The target, a response regulator receiver domain-containing protein from Hymenobacteraceae: MTASAPDQFPQVESILVIDDDDNWCFVTKRLLIRANACNTILTAQNGLEALRKLEELTAQGENMPDIIFLDIKMPVMDGFGFLSALESNAHLDLSQTKIYICSSSLHPKDKETAARYKVAGFINKPLTKDTLQHILQQNAASDKE

The starting design, a minibinder of 77 residues: MNEKEKKNARKTFMIVYLRFEASLKEAKAKGDKKRMKEAFEDGVDDVLFYRDIYGPDMDEFAKMLLRKIVDLYKKLR

In silico complex, binder last:
């Protein structure tokens, strides 16, 4: 009956996964669920859908995601298009949101382009347990000093 | 994990992958897209299950297998 203080991953409230590949989206969601990373997982298949979801949350007075995992190569609006649109959108308050770029490979040009935007980091897909734990620790603890 | 435990864990992961591969190829030969998707999802869940059992020493091995599962499914679907 007694449990010593179990080591648990820190938890955030919500995470938005932006990825056009349903297979990687499934993998990422299962990783997040098994880690008990958040209470709510939102998904979008491209940058435009993601913007619409963020606008809907804002219009409804809901909190923005704590973390966004953002794929770069997507149809309709790619990840850099999404980041550019966020900079232009005065209605969205993402000041408390950490955006991580997720890529199947780390291309130096993508990192150069991303440097123009305020992103929290880069991740090779799929997330490892260690990488996710690190991200959650940074975001749970960084709210406070 | 000691080296014997790591070796046994890698064998378990490979059995999971080979089962996924066989199930996927059988479903493809029958043209059964629903069963192909089930094989993919089961393979992902099985790898993640054993990753949680074996702990962080197996994170990189599990990551490699998840990539192989996604790649093969996308190739054959």
């Amino acid at each position: 009956m007694t449990a010593s203080a179990p080591d648990q991953f820190p938890q955030v409230e919500s995470i938005l996964v932006i990825d056009d590949d349903d297979n990687w989206c499934f993998v990422t969601k299962r990783l997040l669920i098994r880690a008990n990373a958040c209470n709510t997982i939102l998904t979008a298949q491209n940058g435009l859908e993601a913007l619409r979801k963020l606008e809907e949350l804002t219009a409804q007075g809901e909190n923005m995601p704590d973390i966004i995992f953002l794929d770069i190569k997507m149809p309709v609006m790619d990840g850099f298009g999404f980041l550019s649109a966020l900079e232009s959108n005065a209605h969205l308050d993402l000041s408390q949101t950490k955006i991580y770029i997720c890529s199947s490979s780390l291309h130096p040009k993508d990192k150069e382009t991303a440097a123009r935007y305020k992103v929290a980091g880069f991740i090779n897909k799929p997330l490892t347990k260690d990488t996710l734990q690190h991200i959650l620790q940074q975001n749970a603890a960084s709210d406070k000093e | 994990m000691n080296e014997k435990e790591k070796k046994n864990a890698r064998k378990t992961f490979m059995i999971v992958y080979l089962r996924f591969e066989a199930s996927l190829k059988e479903a493809k030969a029958k043209g059964d897209k629903k069963r192909m998707k089930e094989a993919f999802e089961d393979g992902v869940d099985d790898v993640l299950f054993y990753r949680d059992i074996y702990g962080p020493d197996m994170d990189e091995f599990a990551k490699m297998l998840l990539r192989k599962i996604v790649d093969l499914y996308k190739k054959l679907r």

The site is mostly helical. The target offers nonpolar surface at Trp24, Phe26, Val27, Leu31 and the loop residue Pro126, alongside polar Asn23, acidic Asp21 and Asp130, and basic Arg30, Arg34 and Lys129. The binder meets it with its second and third helices.

All structures and effects on binding described here come from a computer model, not from measurement. Each round makes an edit to the template, meaning the best design so far, and is judged against it. Edits always refer to binder residues.

What would you expect V70Y to do to the strength of binding, if anything?

It is predicted to weaken binding greatly. Val70, in the binder's third helix, rests against the target's Trp24, and with tyrosine there the model finds no reliable way to dock the binder. A large ring with a hydroxyl group may not fit where compact valine does.

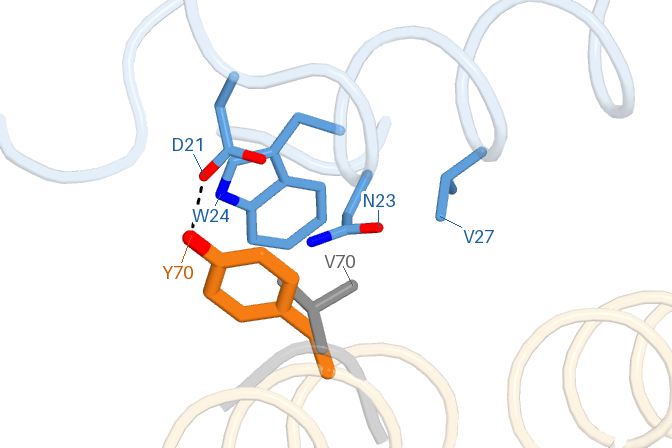
V70Y, with the old side chain in gray, the new one in orange, and target residues Asp21, Asn23, Trp24 and Val27 in blue. Throughout, dashed lines are the polar contacts of just the one model drawn; the text follows the consensus of the predictions, so the two can differ.

How is binding affected by V44L?

Very negatively, by prediction. The binder's Val44 sits in the second helix against the target's Phe26 and Val27, and the leucine variant cannot be placed with confidence. Leucine is also nonpolar, so its extra length or different branching is the likelier problem.

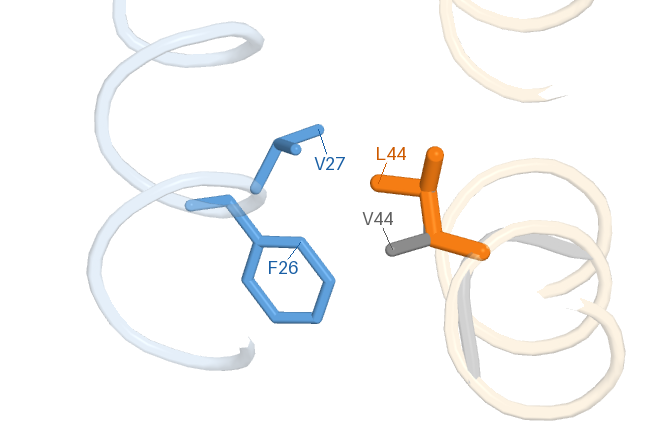
V44L laid onto the template's pose, beside target residues Phe26 and Val27.

Would the K74V variant be expected to bind less well than the template?

Yes, far weaker binding is predicted. Lys74, late in the binder's third helix, forms a salt bridge with Asp21 in a target loop. Valine has neither the charge nor the reach for that pairing, which may be why no dependable complex emerges.

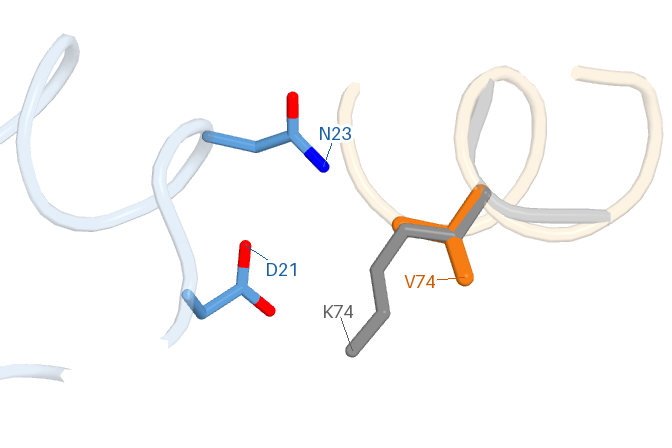
K74V overlaid on the template's pose, with target residues Asp21 and Asn23.

What do you expect F49M to do to binding?

The prediction is that it strengthens it, and the edit enters the template. In the binder's second helix, Phe49 only grazes the target's Arg34, and methionine does the same. A flexible side chain may settle more easily there than a rigid ring, but the contacts do not explain the gain.

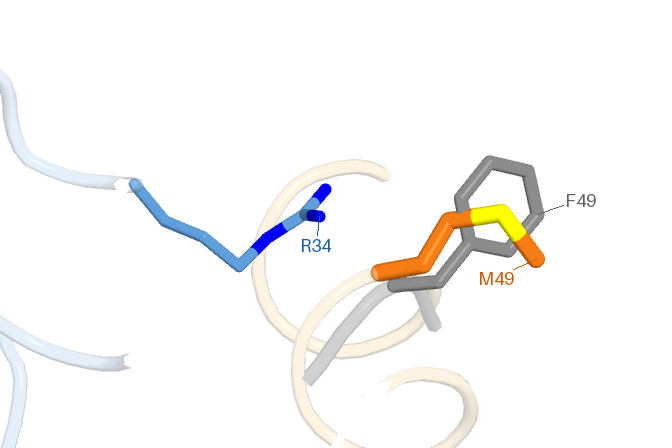
F49M beside the target's Arg34.

How does binding respond to K74Y?

Predicted binding falls sharply. The template's salt bridge from Lys74 to the target's Asp21 is impossible for neutral tyrosine, and the variant's placement is uncertain. A large replacement fails as a small one does, which suggests that the positive charge matters.

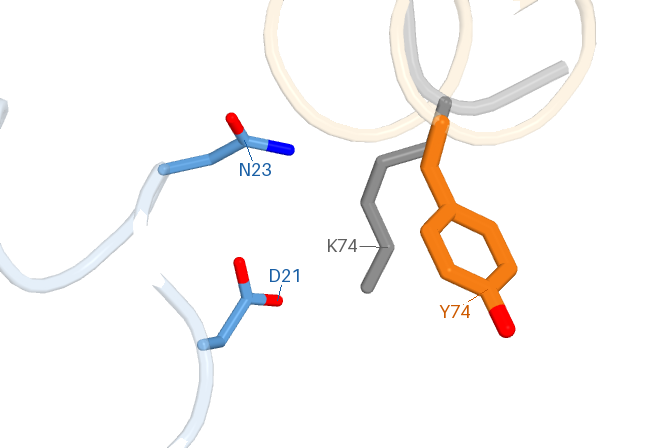
K74Y near target residues Asp21 and Asn23.

Is the R67A variant predicted to bind less well than the template?

Yes, weaker binding is expected. From the third helix, the binder's Arg67 lies against the target's Trp24 and hydrogen-bonds to the backbone of its Lys125. Alanine keeps the Trp24 contact but cannot make the hydrogen bond, a plausible source of the loss.

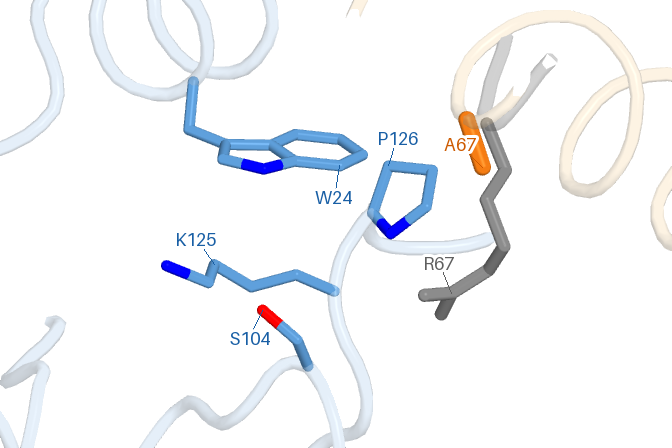
R67A with target residues Trp24, Ser104, Lys125 and Pro126.

What effect, if any, would you expect from E41R?

A large loss of binding is predicted. Though charged, Glu41 in the binder's second helix leans on the target's Phe26 ring. Arginine reverses the charge and adds length, and the model no longer settles on a bound arrangement. Either change could be responsible.

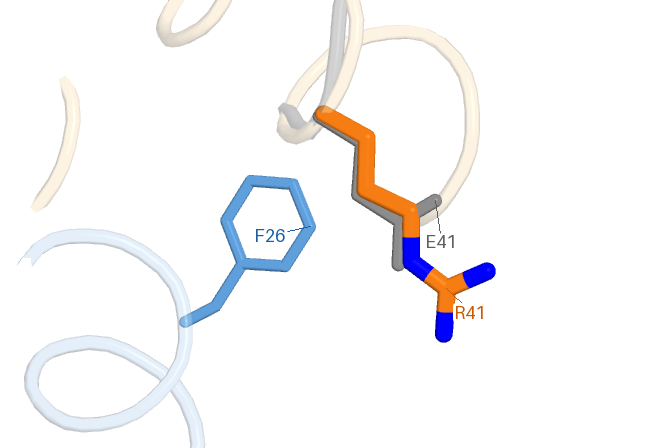
E41R laid onto the template's pose, next to the target's Phe26.

How is binding affected by F40W?

Positively, the model predicts, so Trp40 joins Met49 in the template. Like phenylalanine, tryptophan at this second-helix position presses against the target's Asn23 and Phe26, and the binder's Lys74 now touches Asn23 too. The broader ring probably covers this patch more fully.

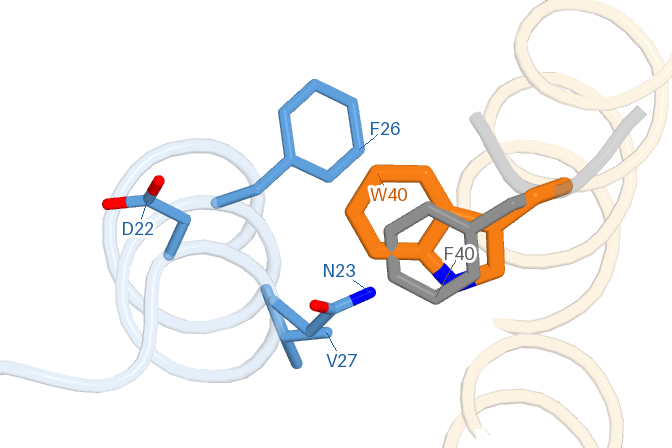
F40W with target residues Asp22, Asn23, Phe26 and Val27.

Would the W40Y variant be expected to bind less well than the template?

Yes, much weaker binding is predicted. The binder's Trp40 covers the target's Asn23 and Phe26, whereas the tyrosine variant has no trustworthy docking. Since phenylalanine also supports the interface, the smaller ring alone is an unlikely cause. Tyrosine's hydroxyl may be poorly accommodated.

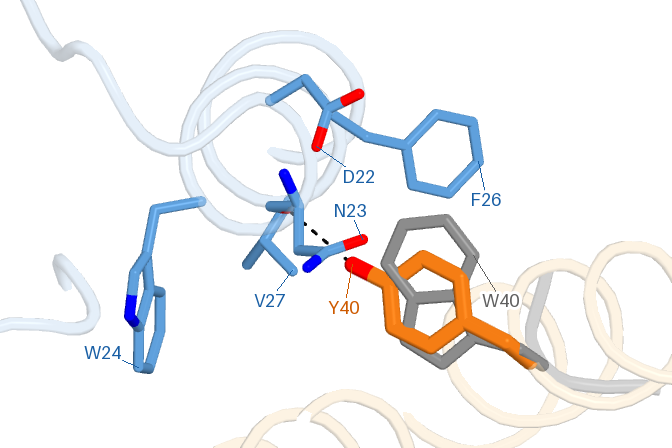
W40Y among target residues Asp22, Asn23, Trp24, Phe26 and Val27.

What would you expect V70A to do to the strength of binding?

It weakens modelled binding severely. Alanine lacks the two methyl groups that the binder's Val70 can offer the target's Trp24, and the complex becomes uncertain. Taken with V70Y, this suggests a close fit in which both too much and too little bulk are costly.

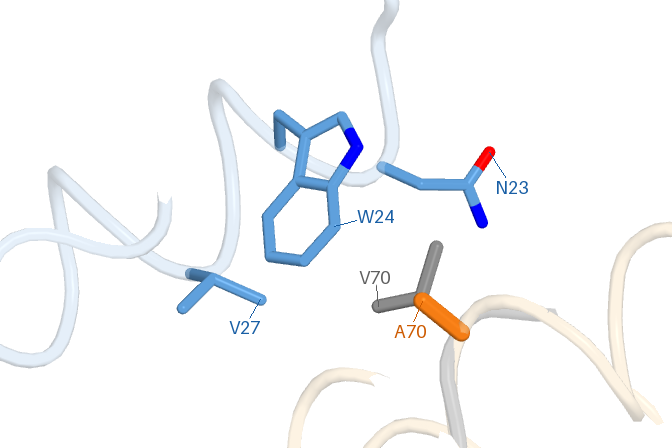
V70A overlaid on the template's pose, with target residues Asn23, Trp24 and Val27.

How does binding fare with L66Q?

Far worse, according to the prediction. Leu66, in the binder's third helix, sits against the target's Pro126, and with glutamine no convincing complex is found. Proline's hydrocarbon ring offers an amide no hydrogen bonds, so a nonpolar partner probably suits it better.

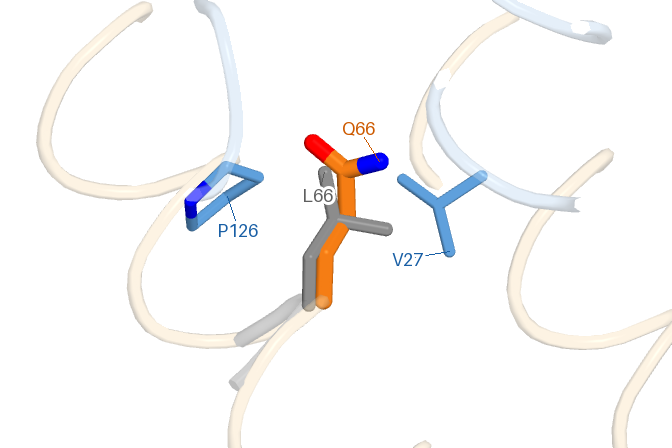
L66Q laid onto the template's pose, near target residues Val27 and Pro126.

Is the E41Q variant expected to bind less well than the template?

Yes, a steep drop is predicted. Glutamine has nearly the shape of the binder's Glu41 and could in principle meet the target's Phe26 in the same way, yet the model cannot place the variant reliably. This points to a role for the negative charge, though the Phe26 contact does not reveal what that role is.

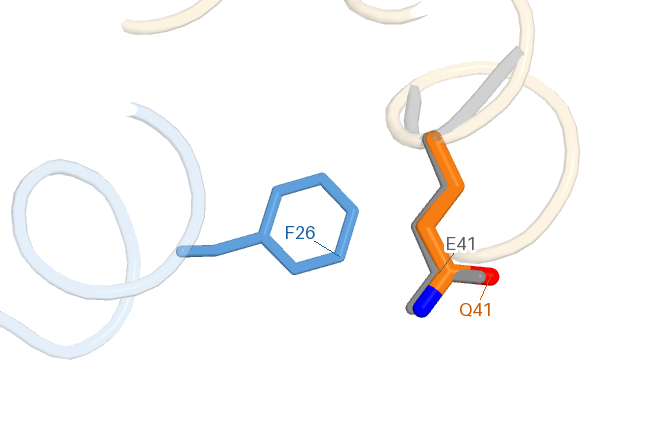
E41Q overlaid on the template's pose, beside the target's Phe26.

What, if anything, would you expect D59L to do to binding?

It is computed to weaken binding greatly. Asp59, in the binder's third helix, lies near the like charge of the target's Asp130, but it also touches that residue and Thr128, and hydrogen-bonds to the Asp130 backbone. Leucine removes both the charge and the capacity for that bond, and leaves the docking in doubt. Aspartate's polar interactions may outweigh the repulsion.

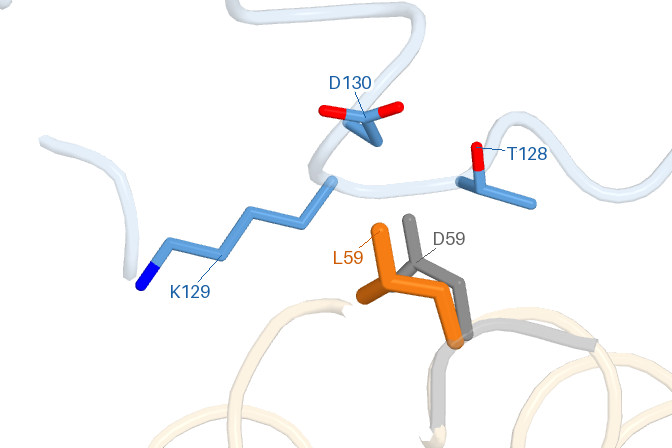
D59L laid onto the template's pose, with target residues Thr128, Lys129 and Asp130.

How is binding affected by R51Q?

Very positively, by prediction, and Gln51 is carried forward with Trp40 and Met49. Arg51, in the binder's second helix, presses against the target's Lys129, putting two positive charges together. Neutral glutamine only brushes the target's Leu31, Thr128 and Lys129, so relief of repulsion is the likely benefit. Nearby, the binder's Pro56 gains contact with the target's Asp130, while the binder's Asp59 loses its hydrogen bond to that residue's backbone.

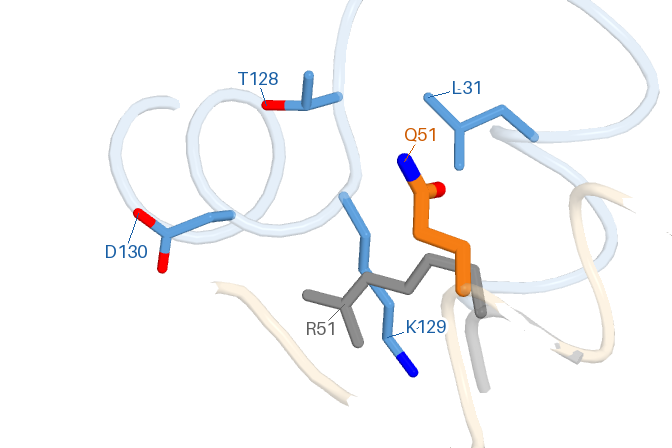
R51Q with target residues Leu31, Thr128, Lys129 and Asp130.

Would the V44A variant be predicted to bind less well than the template?

Yes, far weaker binding is expected. Alanine hardly reaches the target's Phe26 and Val27, which valine meets directly. The binder's Leu48 also loses the target's Leu31, and the binder's Asp52 loses its salt bridge to the target's Arg34. New contacts, a backbone hydrogen bond between binder Asp45 and target Arg34 and packing of binder Val70 against target Asn23, do not compensate. With leucine also disfavored, valine's size appears to seat the helix.

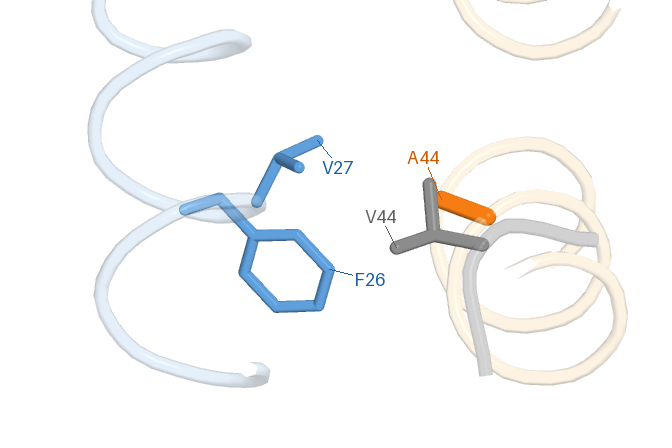
V44A facing target residues Phe26 and Val27.

What would you expect W40T to do to binding?

The model predicts a major loss. In the current template, Trp40 spans the target's Asn23, Phe26 and Val27, while the threonine variant gives no clear binding arrangement. Small, polar threonine probably leaves much of that surface uncovered, and it is also less at home in a helix.

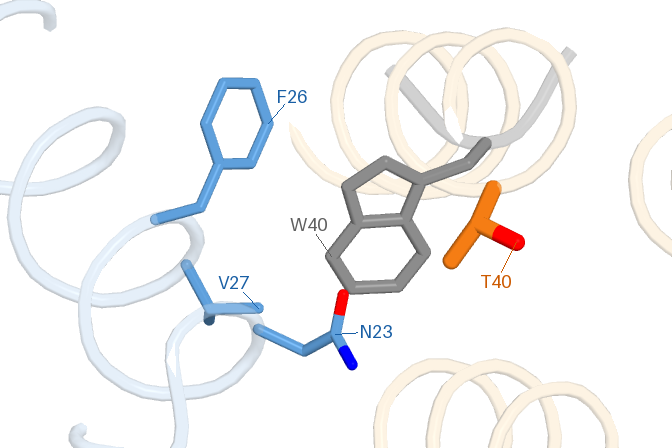
W40T with target residues Asn23, Phe26 and Val27.

How does binding respond to R77K?

Predicted binding hardly changes, and the template keeps arginine. Arg77, at the binder's tail, makes a salt bridge to the target's Asp22 and a hydrogen bond to its Asn23. Lysine retains only the hydrogen bond, which suggests that this salt bridge adds little.

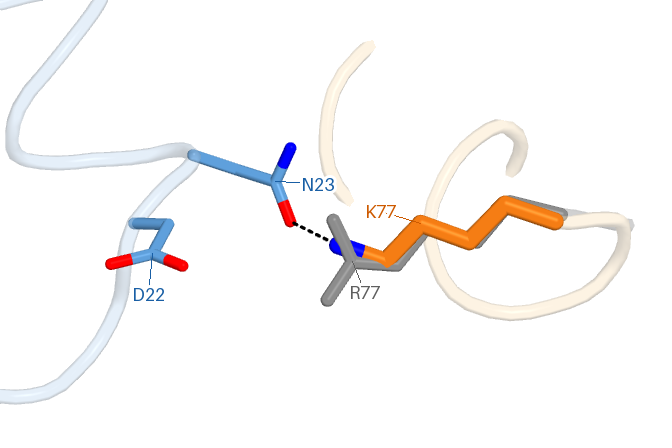
R77K near target residues Asp22 and Asn23.

Should the E41D variant be expected to bind less well than the template?

Yes, much weaker binding is predicted. Aspartate keeps the negative charge and still meets the target's Phe26, so the contacts leave the loss unexplained. Alongside E41R and E41Q, it suggests that glutamate's length and charge are both needed.

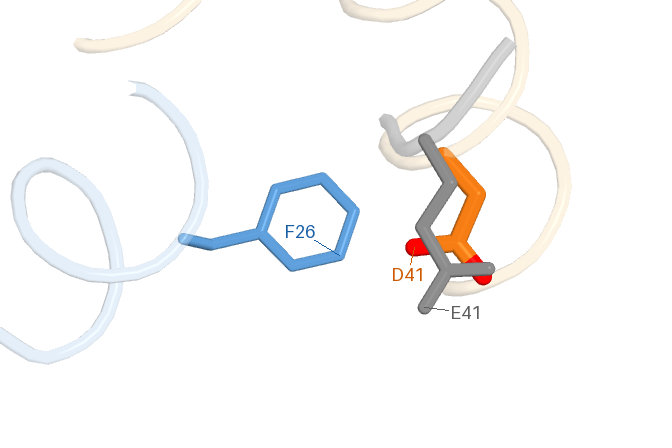
E41D beside the target's Phe26.

What would you expect Q51L to do to the strength of binding, if anything?

It is predicted to weaken it, so glutamine stays. The binder's Gln51 lightly touches the target's Leu31, Thr128 and Lys129, whereas leucine skims only Lys129. The binder's Asp59 regains its hydrogen bond to the target's Asp130 backbone, but the binder's Trp40 loses contact with the target's Val27. A neutral, polar side chain seems to suit this spot better than a greasy or positive one.

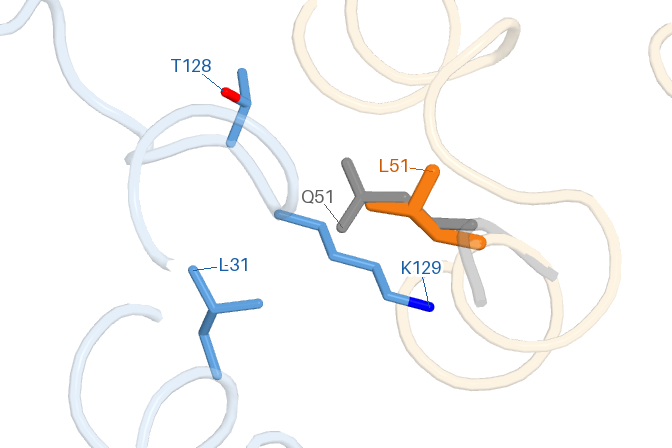
Q51L with target residues Leu31, Thr128 and Lys129.

The best design overall carries F40W, F49M and R51Q. Its interface is modelled with confidence, and it is predicted to bind far better than the starting design.

Its sequence: MNEKEKKNARKTFMIVYLRFEASLKEAKAKGDKKRMKEAWEDGVDDVLMYQDIYGPDMDEFAKMLLRKIVDLYKKLR

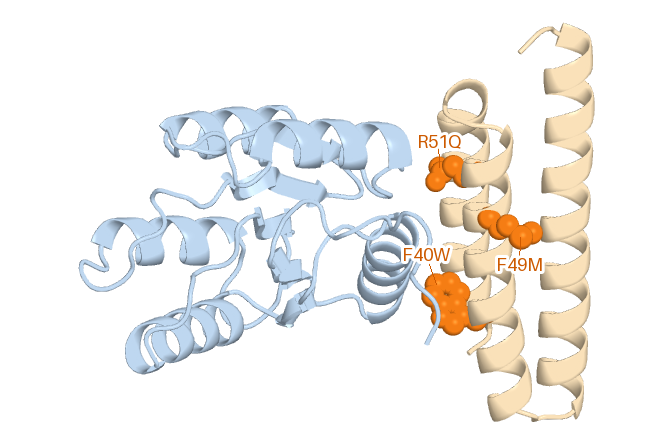
The final complex, with the target in pale blue, the binder in pale orange, and the side chains changed by F40W, F49M and R51Q as orange spheres.

Against this target, the predictions favor a closely fitted nonpolar core. On the binder, that means tryptophan at 40 over the target's Asn23, Phe26 and Val27, valine at 44 against Phe26 and Val27, valine at 70 against Trp24, and leucine at 66 against Pro126. They disfavor enlarging or shrinking either valine, tyrosine or threonine at 40, and a polar amide at 66.

Around that core, they favor binder Lys74 paired with target Asp21, binder Arg67 reaching the backbone of target Lys125, and methionine at 49 beside target Arg34. The binder's Asp45 and Asp52 complement the target's Arg30, Arg34 and Lys129, and the binder's Leu48 adds packing nearby, though no edit tests these positions. The binder's Glu41 and Asp59 are best kept despite their unpromising contacts, while position 77 accepts arginine or lysine. At binder position 51, the predictions favor neutral, polar glutamine, which avoids setting a positive charge against the target's Lys129.